Designing a nanobody against a molybdopterin binding motif from Eubacteriales

The nanobody covers a largely hydrophobic helix face and a neighboring strand on its target, the molybdopterin binding motif from Eubacteriales. Polar side chains, including arginines, lie along the same helix.

Target sequence: MERYGAVSSQTAIEMAEGVKKIASTDIGIAVTGIAGPDGGTDEKPVGLIYIALAHNSGTETRELRLTGNRIRIRNMTSLNAFDMIRKYVMKMKG

Starting nanobody: EVQLQESGGGLVQAGGSLRLSCAASGRTSDLDIMGWFRQAPGKEREFVAEINLSGGSTYYADSVKGRFTISRDNAKNTVYLQMNSLKPEDTAVYYCAALSIAGRARLYWGQGTQVTVSS

Computed backbone of the complex, before any changes:
């Protein structure tokens, strides 16, 4: 878990898979790296976001490098997370 | 937790209109996006429309663009789907969805409301 740091794709994957497992649901979603105004480094800047969507066939991720204030970063993150959900749900037809 | 309740479905003639509602209750202050999906029997589930609750921006599937309008009530945790110029192809169960990314990210679904458009 901590081998990759709190803001990483692997951490987001582990969180999303954990949420899916604990809740016994069809999907789990997790976000790490919502940042600002503080908390960034040169390697992990404010605006670096990982989203993971865990489902029965595996786990999908996105890395975002967003700019702007905390409100804008949250908005863009939520739009991206919903885009991932939208695309997965549209492919669930058996 | 958040609970979503759809209403407003029913039977309507082609060319007619319906307005769906989705009321959110519970811990609703952290919701980021609400939207609508639909599924007809034997078909793929499909996205219909979404609204960003912080800025009000909207996004629509191509199949409904220009005919459907998603909106929200600023004073309530309710979103609406105004459906105009309805076609038999719009027949489906319509599901409300809501996403929060605050703290633990959560996706919520309603139970659905049936819309049937007769030719």
């Amino acid at each position: 878990m901590e081998r990759y740091g709190a803001v990483s794709s692997q951490t987001a994957i582990e969180m999303a898979e954990g949420v899916k497992k604990i809740a016994s649901t069809d999907i789990g979603i997790a976000v790490t790296g919502i940042a600002g105004p503080d908390g960034g480094t040169d390697e992990k800047p404010v605006g670096l976001i990982y989203i993971a969507l865990a489902h029965n066939s595996g786990t999908e991720t996105r890395e975002l490098r967003l700019t702007g204030n905390r409100i804008r970063i949250r908005n863009m993150t939520s739009l991206n997370a919903f885009d991932m959900i939208r695309k997965y749900v549209m492919k669930m037809k058996g | 937790e958040v609970q979503l309740q759809e209403s407003g479905g029913g039977l309507v003639q082609a060319g007619g209109s319906l307005r769906l509602s989705c009321a959110a209750s519970g811990r609703t202050s952290d919701l980021d996006i609400m939207g609508w999906f639909r599924q007809a029997p034997g078909k793929e589930r499909e996205f219909v429309a979404e609204i960003n609750l912080s800025g009000g921006s909207t996004y629509y599937a191509d199949s409904v663009k220009g005919r459907f309008t998603i909106s929200r009530d600023n004073a309530k945790n309710t979103v609406y789907l105004q459906m105009n110029s309805l076609k038999p192809e719009d027949t489906a169960v319509y599901y409300c969805a809501a996403l929060s990314i605050a703290g633990r990210a959560r996706l919520y679904w309603g139970q659905g409301t049936q819309v049937t458009v007769s030719s």

All structures and effects here come from predicting and comparing interfaces, not from measurement. Numbering runs sequentially along each chain, without an antibody scheme. Every replacement is in the nanobody, and each mutant is built from and compared with the working design, the best so far.

What happens with p.Asn52His and p.Ser54Glu in CDR2, where Asn52 grazes target Asn75, Ser78 and Leu79, and Ser54 hydrogen-bonds to Asn75? The mutant is expected to be a stronger binder and becomes the working design. His52 rests against target Asn75 and Leu79 and hydrogen-bonds to Ser78, while Glu54 lies against Asn75. The larger polar ring may reach the helix better, though either replacement could contribute.

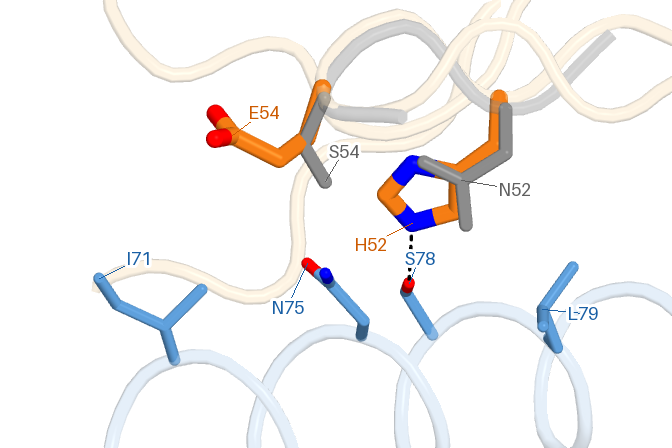
Replacements p.Asn52His and p.Ser54Glu, with old side chains gray, new ones orange, and target Asn75, Ser78 and Leu79 blue. These views use one predicted model apiece and draw its polar contacts as dashes; only those that persist from model to model count as bonds in the text.

CDR1's Ile33 touches target Ser78, Leu79 and Phe82, and CDR3's Ala105 touches target Ile29 and Ala30. What do p.Ile33Val and p.Ala105Pro do? By the model, binding becomes far less likely. Pro105 adds target Val31, but Val33 loses Leu79 and binder His52 loses its hydrogen bond. Valine may leave a gap, and proline may constrain the loop unfavorably.

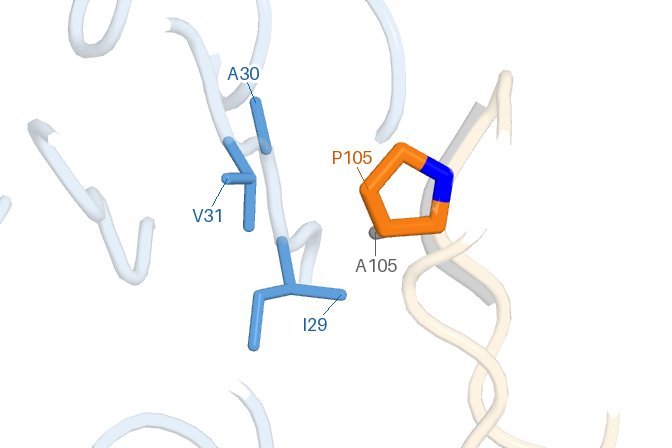
Replacement p.Ala105Pro beside target Ile29, Ala30 and Val31.

What if p.Ile33Val, at that same helix contact, comes with p.Glu54Ser, where glutamate meets target Asn75? A weaker binder is expected. Ser54 regains its hydrogen bond to Asn75, but Val33 again misses target Leu79, suggesting that valine is too short.

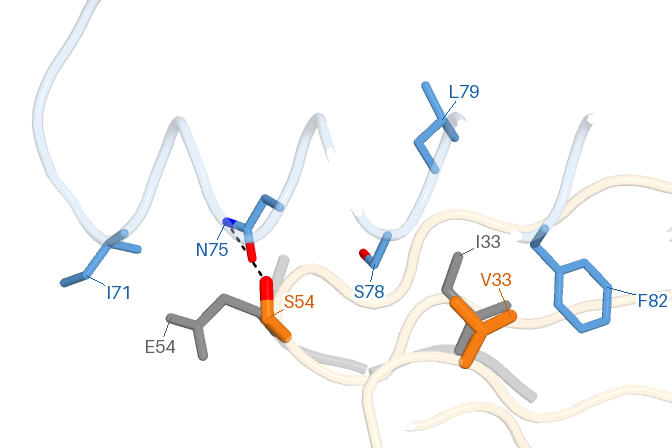
Replacements p.Ile33Val and p.Glu54Ser near target Asn75, Leu79 and Phe82.

How do p.Ile33Met and p.His52Asn fare, given that both old residues contact target Ser78 and Leu79? The model makes this mutant less likely to bind. Met33 keeps isoleucine's partners, while Asn52 keeps the hydrogen bond but loses target Asn75. Histidine's extra reach may be what is missing.

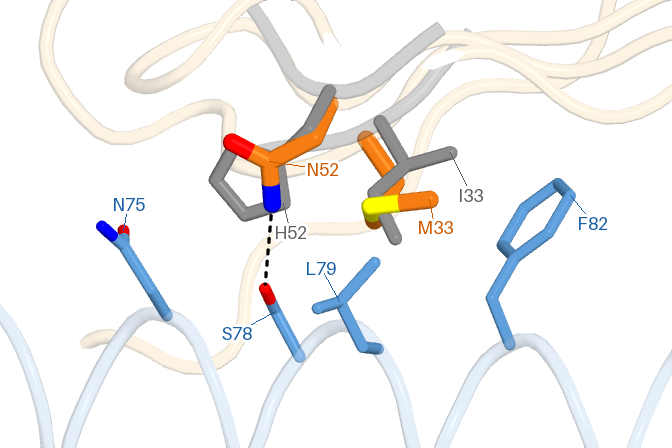
Replacements p.Ile33Met and p.His52Asn with target Asn75, Ser78, Leu79 and Phe82.

Binder Ile33 and Glu50 both touch target Phe82, and Glu50, in CDR2, forms a salt bridge with target Arg86. What follows from p.Ile33His and p.Glu50Asp? Predicted binding weakens. The bridge survives and His33 hydrogen-bonds to target Ser78, but binder His52 loses its own bond there. A polar ring may suit this greasy spot poorly and disturb its neighbor, though the shorter acid could also matter.

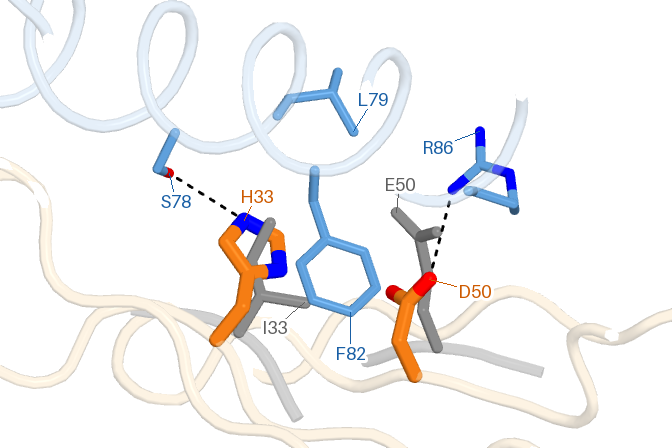
Replacements p.Ile33His and p.Glu50Asp against target Ser78, Phe82 and Arg86.

How do p.Glu54Asp and p.Tyr59Phe perform, at CDR2 contacts with target Asn75 and Arg86 respectively? Expected binding is about the same, so the working design stays. Asp54 hydrogen-bonds to Asn75 and Phe59 still lies against Arg86, suggesting that the tyrosine hydroxyl is dispensable.

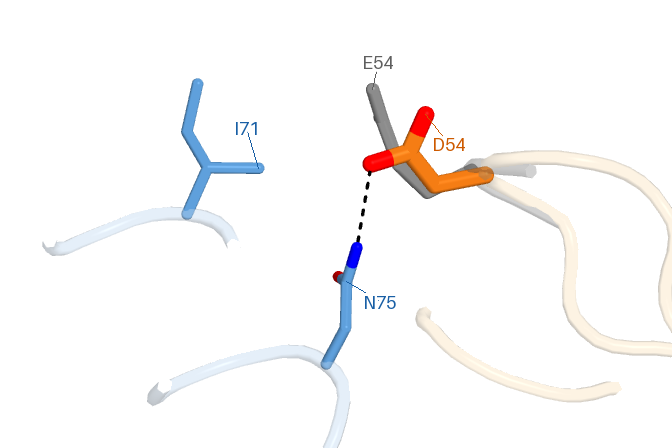
Replacement p.Glu54Asp near target Ile71 and Asn75.

And what of p.Glu54Met with p.Tyr59Ala, at those same contacts? This mutant is expected to be a weaker binder. Met54 only brushes target Ile71 and Asn75, and Ala59 has no lasting partner. The contacts alone do not establish which change is responsible.

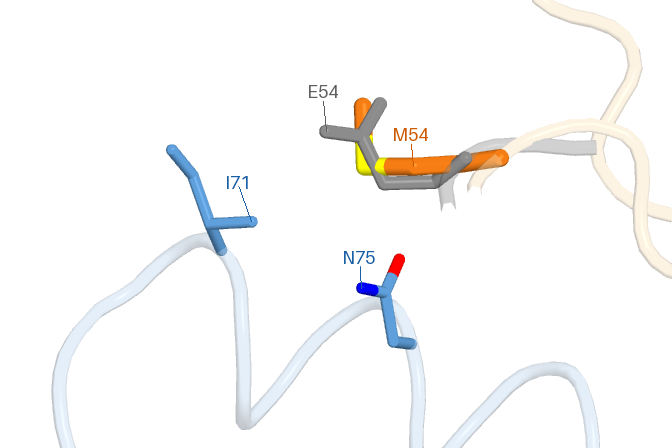
Replacement p.Glu54Met beside target Ile71 and Asn75.

CDR2's Gly55 has no steady partner, while CDR3's Leu107 sits against target Ile27 and Ile85. What comes of p.Gly55Ala and p.Leu107Phe? The mutant is more likely to bind, by the model, and both replacements carry forward. Phe107 keeps leucine's contacts and adds target Phe82, while Ala55 skims target Asn75. The ring plausibly fills the hydrophobic patch better, although its effect is not isolated.

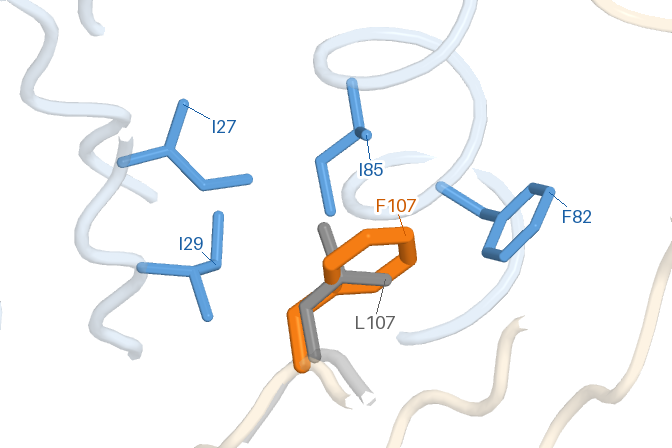
Replacement p.Leu107Phe among target Ile27, Ile29, Phe82 and Ile85.

Binder Glu54 now only grazes target Ile71 and Asn75, and CDR3's Leu99 meets target Ser78, Ala81 and Phe82. How do p.Glu54Phe and p.Leu99Phe compare? The prediction is a weaker binder. Phe54 makes no stable contact, while Phe99 adds target Ile29 and Ile85. Those gains do not explain the result, though the ring might crowd the site.

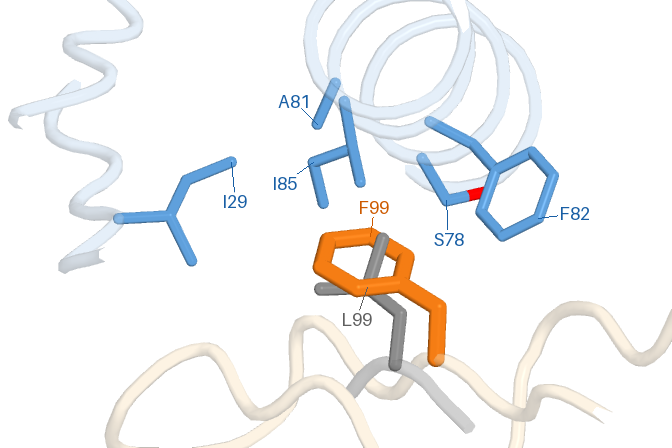
Replacement p.Leu99Phe with target Ile29, Ala81, Phe82 and Ile85.

What about p.Asp30Ser and p.Tyr59Phe, where CDR1's Asp30 has a backbone hydrogen bond with target Arg74 and Tyr59 touches target Arg86? The modelled likelihood of binding is essentially unchanged, and neither is kept. Both contacts persist, probably because neither needs the atoms removed.

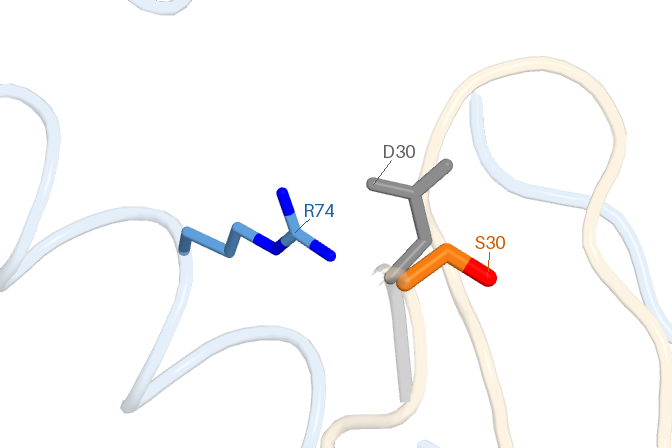
Replacement p.Asp30Ser beside target Arg74.

Binder Leu99 and Phe107 share target Phe82 as a partner. What results from p.Leu99Val and p.Phe107Tyr? By the model, this mutant is far less likely to bind. It cannot be placed reliably on the target, so its contacts are unknown. A shortened side chain or a hydroxyl in a nonpolar patch could be costly.

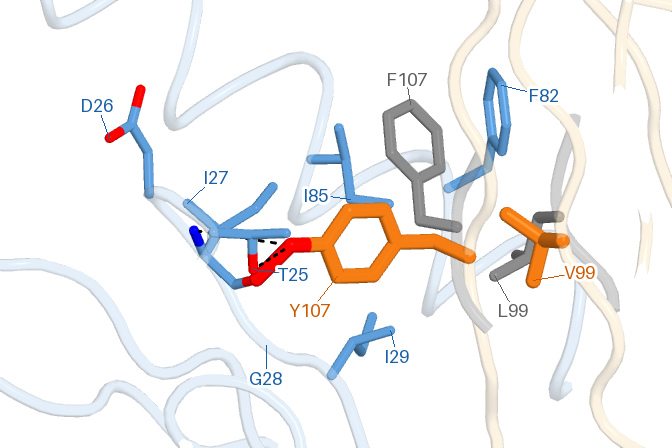
Replacements p.Leu99Val and p.Phe107Tyr with target Ile27, Ile29, Phe82 and Ile85.

Binder Ile33 meets target Ser78, Leu79 and Phe82, while binder Phe107 meets target Ile27, Phe82 and Ile85. What do p.Ile33Met and p.Phe107Trp bring? The mutant is expected to bind about as well as the working design, which stays. Each new residue keeps its predecessor's partners, suggesting that both sites accept another sizeable, mostly nonpolar side chain.

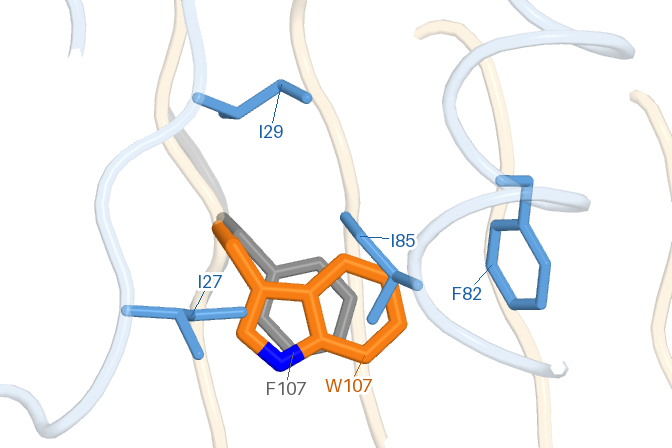
Replacement p.Phe107Trp among target Ile27, Ile29, Phe82 and Ile85.

CDR2's Ser57 brushes target Leu79, and CDR3's Ile101 lies against target Val31, Arg74, Thr77 and Ser78. What is the effect of p.Ser57Thr and p.Ile101Pro? A much weaker binder is expected, and no dependable arrangement of the complex emerges. Proline may remove hydrophobic bulk and distort the loop, but threonine could share the blame.

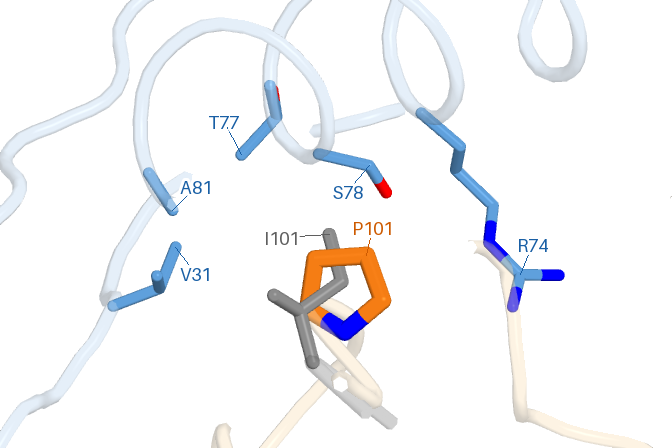
Replacement p.Ile101Pro beside target Val31, Arg74, Thr77 and Ser78.

With binder Glu54 skimming target Ile71 and Asn75, and binder Tyr59 against target Arg86, how do p.Glu54Tyr and p.Tyr59Val fare? Binding is about equally likely, by the model, and neither carries forward. Neither new residue holds a lasting contact, so these positions may contribute little.

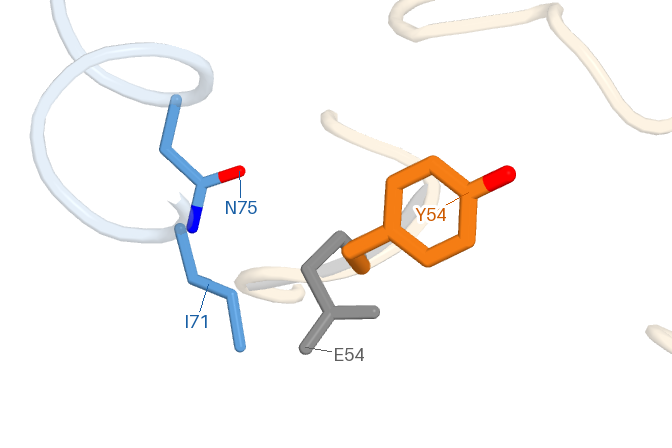
Replacement p.Glu54Tyr near target Ile71 and Asn75.

In CDR3, Ala102 grazes target Arg74 and Ala105 rests on target Ile29. What happens with p.Ala102Ile and p.Ala105His? A stronger binder is expected, and this becomes the working design. Ile102 lies against target Arg74 and Thr77, while His105 meets target Ala30 and Val31 and hydrogen-bonds to the Val31 backbone. Binder Ile101 also reaches target Ile29 and Ala30. Binder Asp30 and Asp32 lose their hydrogen bond and salt bridge to Arg74, but the fuller fit across strand and helix appears to outweigh that.

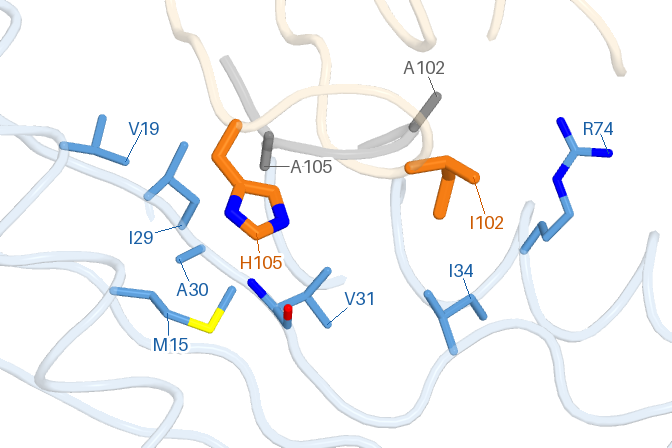
Replacements p.Ala102Ile and p.Ala105His with target Ile29, Ala30, Val31 and Arg74.

Binder Ile33 contacts target Ser78, Leu79 and Phe82, and binder Ser57 brushes Leu79. What follows from p.Ile33Val and p.Ser57Gly? The mutant is less likely to bind, by the model. Val33 retains only Phe82, Gly57 has no stable partner, and binder His52 loses its hydrogen bond to Ser78. Valine again seems too short, although glycine may also loosen CDR2.

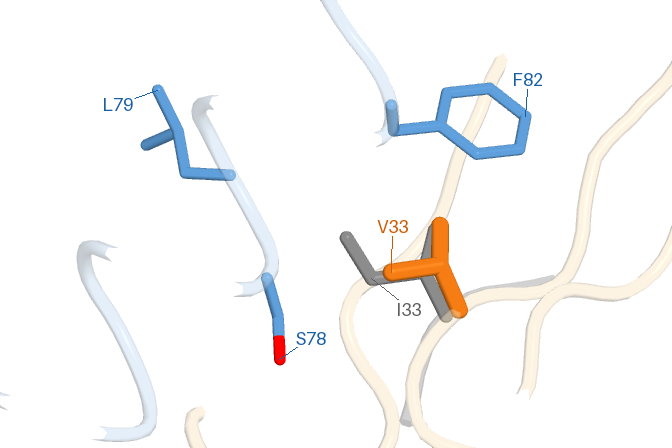
Replacement p.Ile33Val against target Ser78, Leu79 and Phe82.

The best design overall carries p.Asn52His, p.Ser54Glu, p.Gly55Ala, p.Ala102Ile, p.Ala105His and p.Leu107Phe. It is expected to be a far stronger binder than the starting nanobody, and its interface is predicted with confidence.

Final nanobody: EVQLQESGGGLVQAGGSLRLSCAASGRTSDLDIMGWFRQAPGKEREFVAEIHLEAGSTYYADSVKGRFTISRDNAKNTVYLQMNSLKPEDTAVYYCAALSIIGRHRFYWGQGTQVTVSS

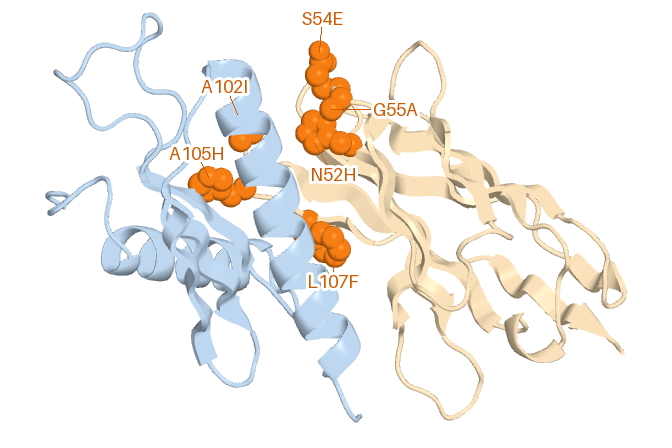
The final complex, with the target pale blue, the nanobody pale orange, and side chains that differ from the start as orange spheres.

The predictions favor a hydrophobic core around target Phe82, formed by binder Ile33, Leu99 and Phe107, with methionine apparently tolerated at 33 and tryptophan at 107. Binder Ile101 and Ile102 extend the cover toward the strand and target Arg74. At the polar edges, the favored designs place histidine at binder 52 to hydrogen-bond with the helix, and at 105 to bond with the strand backbone. Binder Glu50 pairs with target Arg86, and framework Phe37, Phe47 and Trp109, never varied, cover the helix's far end. Binder positions 30, 54 and 59 look more permissive.

The predictions argue against valine at binder 33 most consistently. They also disfavor mutants with histidine at 33, valine or phenylalanine at 99, tyrosine at 107, or proline at 101 or 105, though each came paired with another replacement.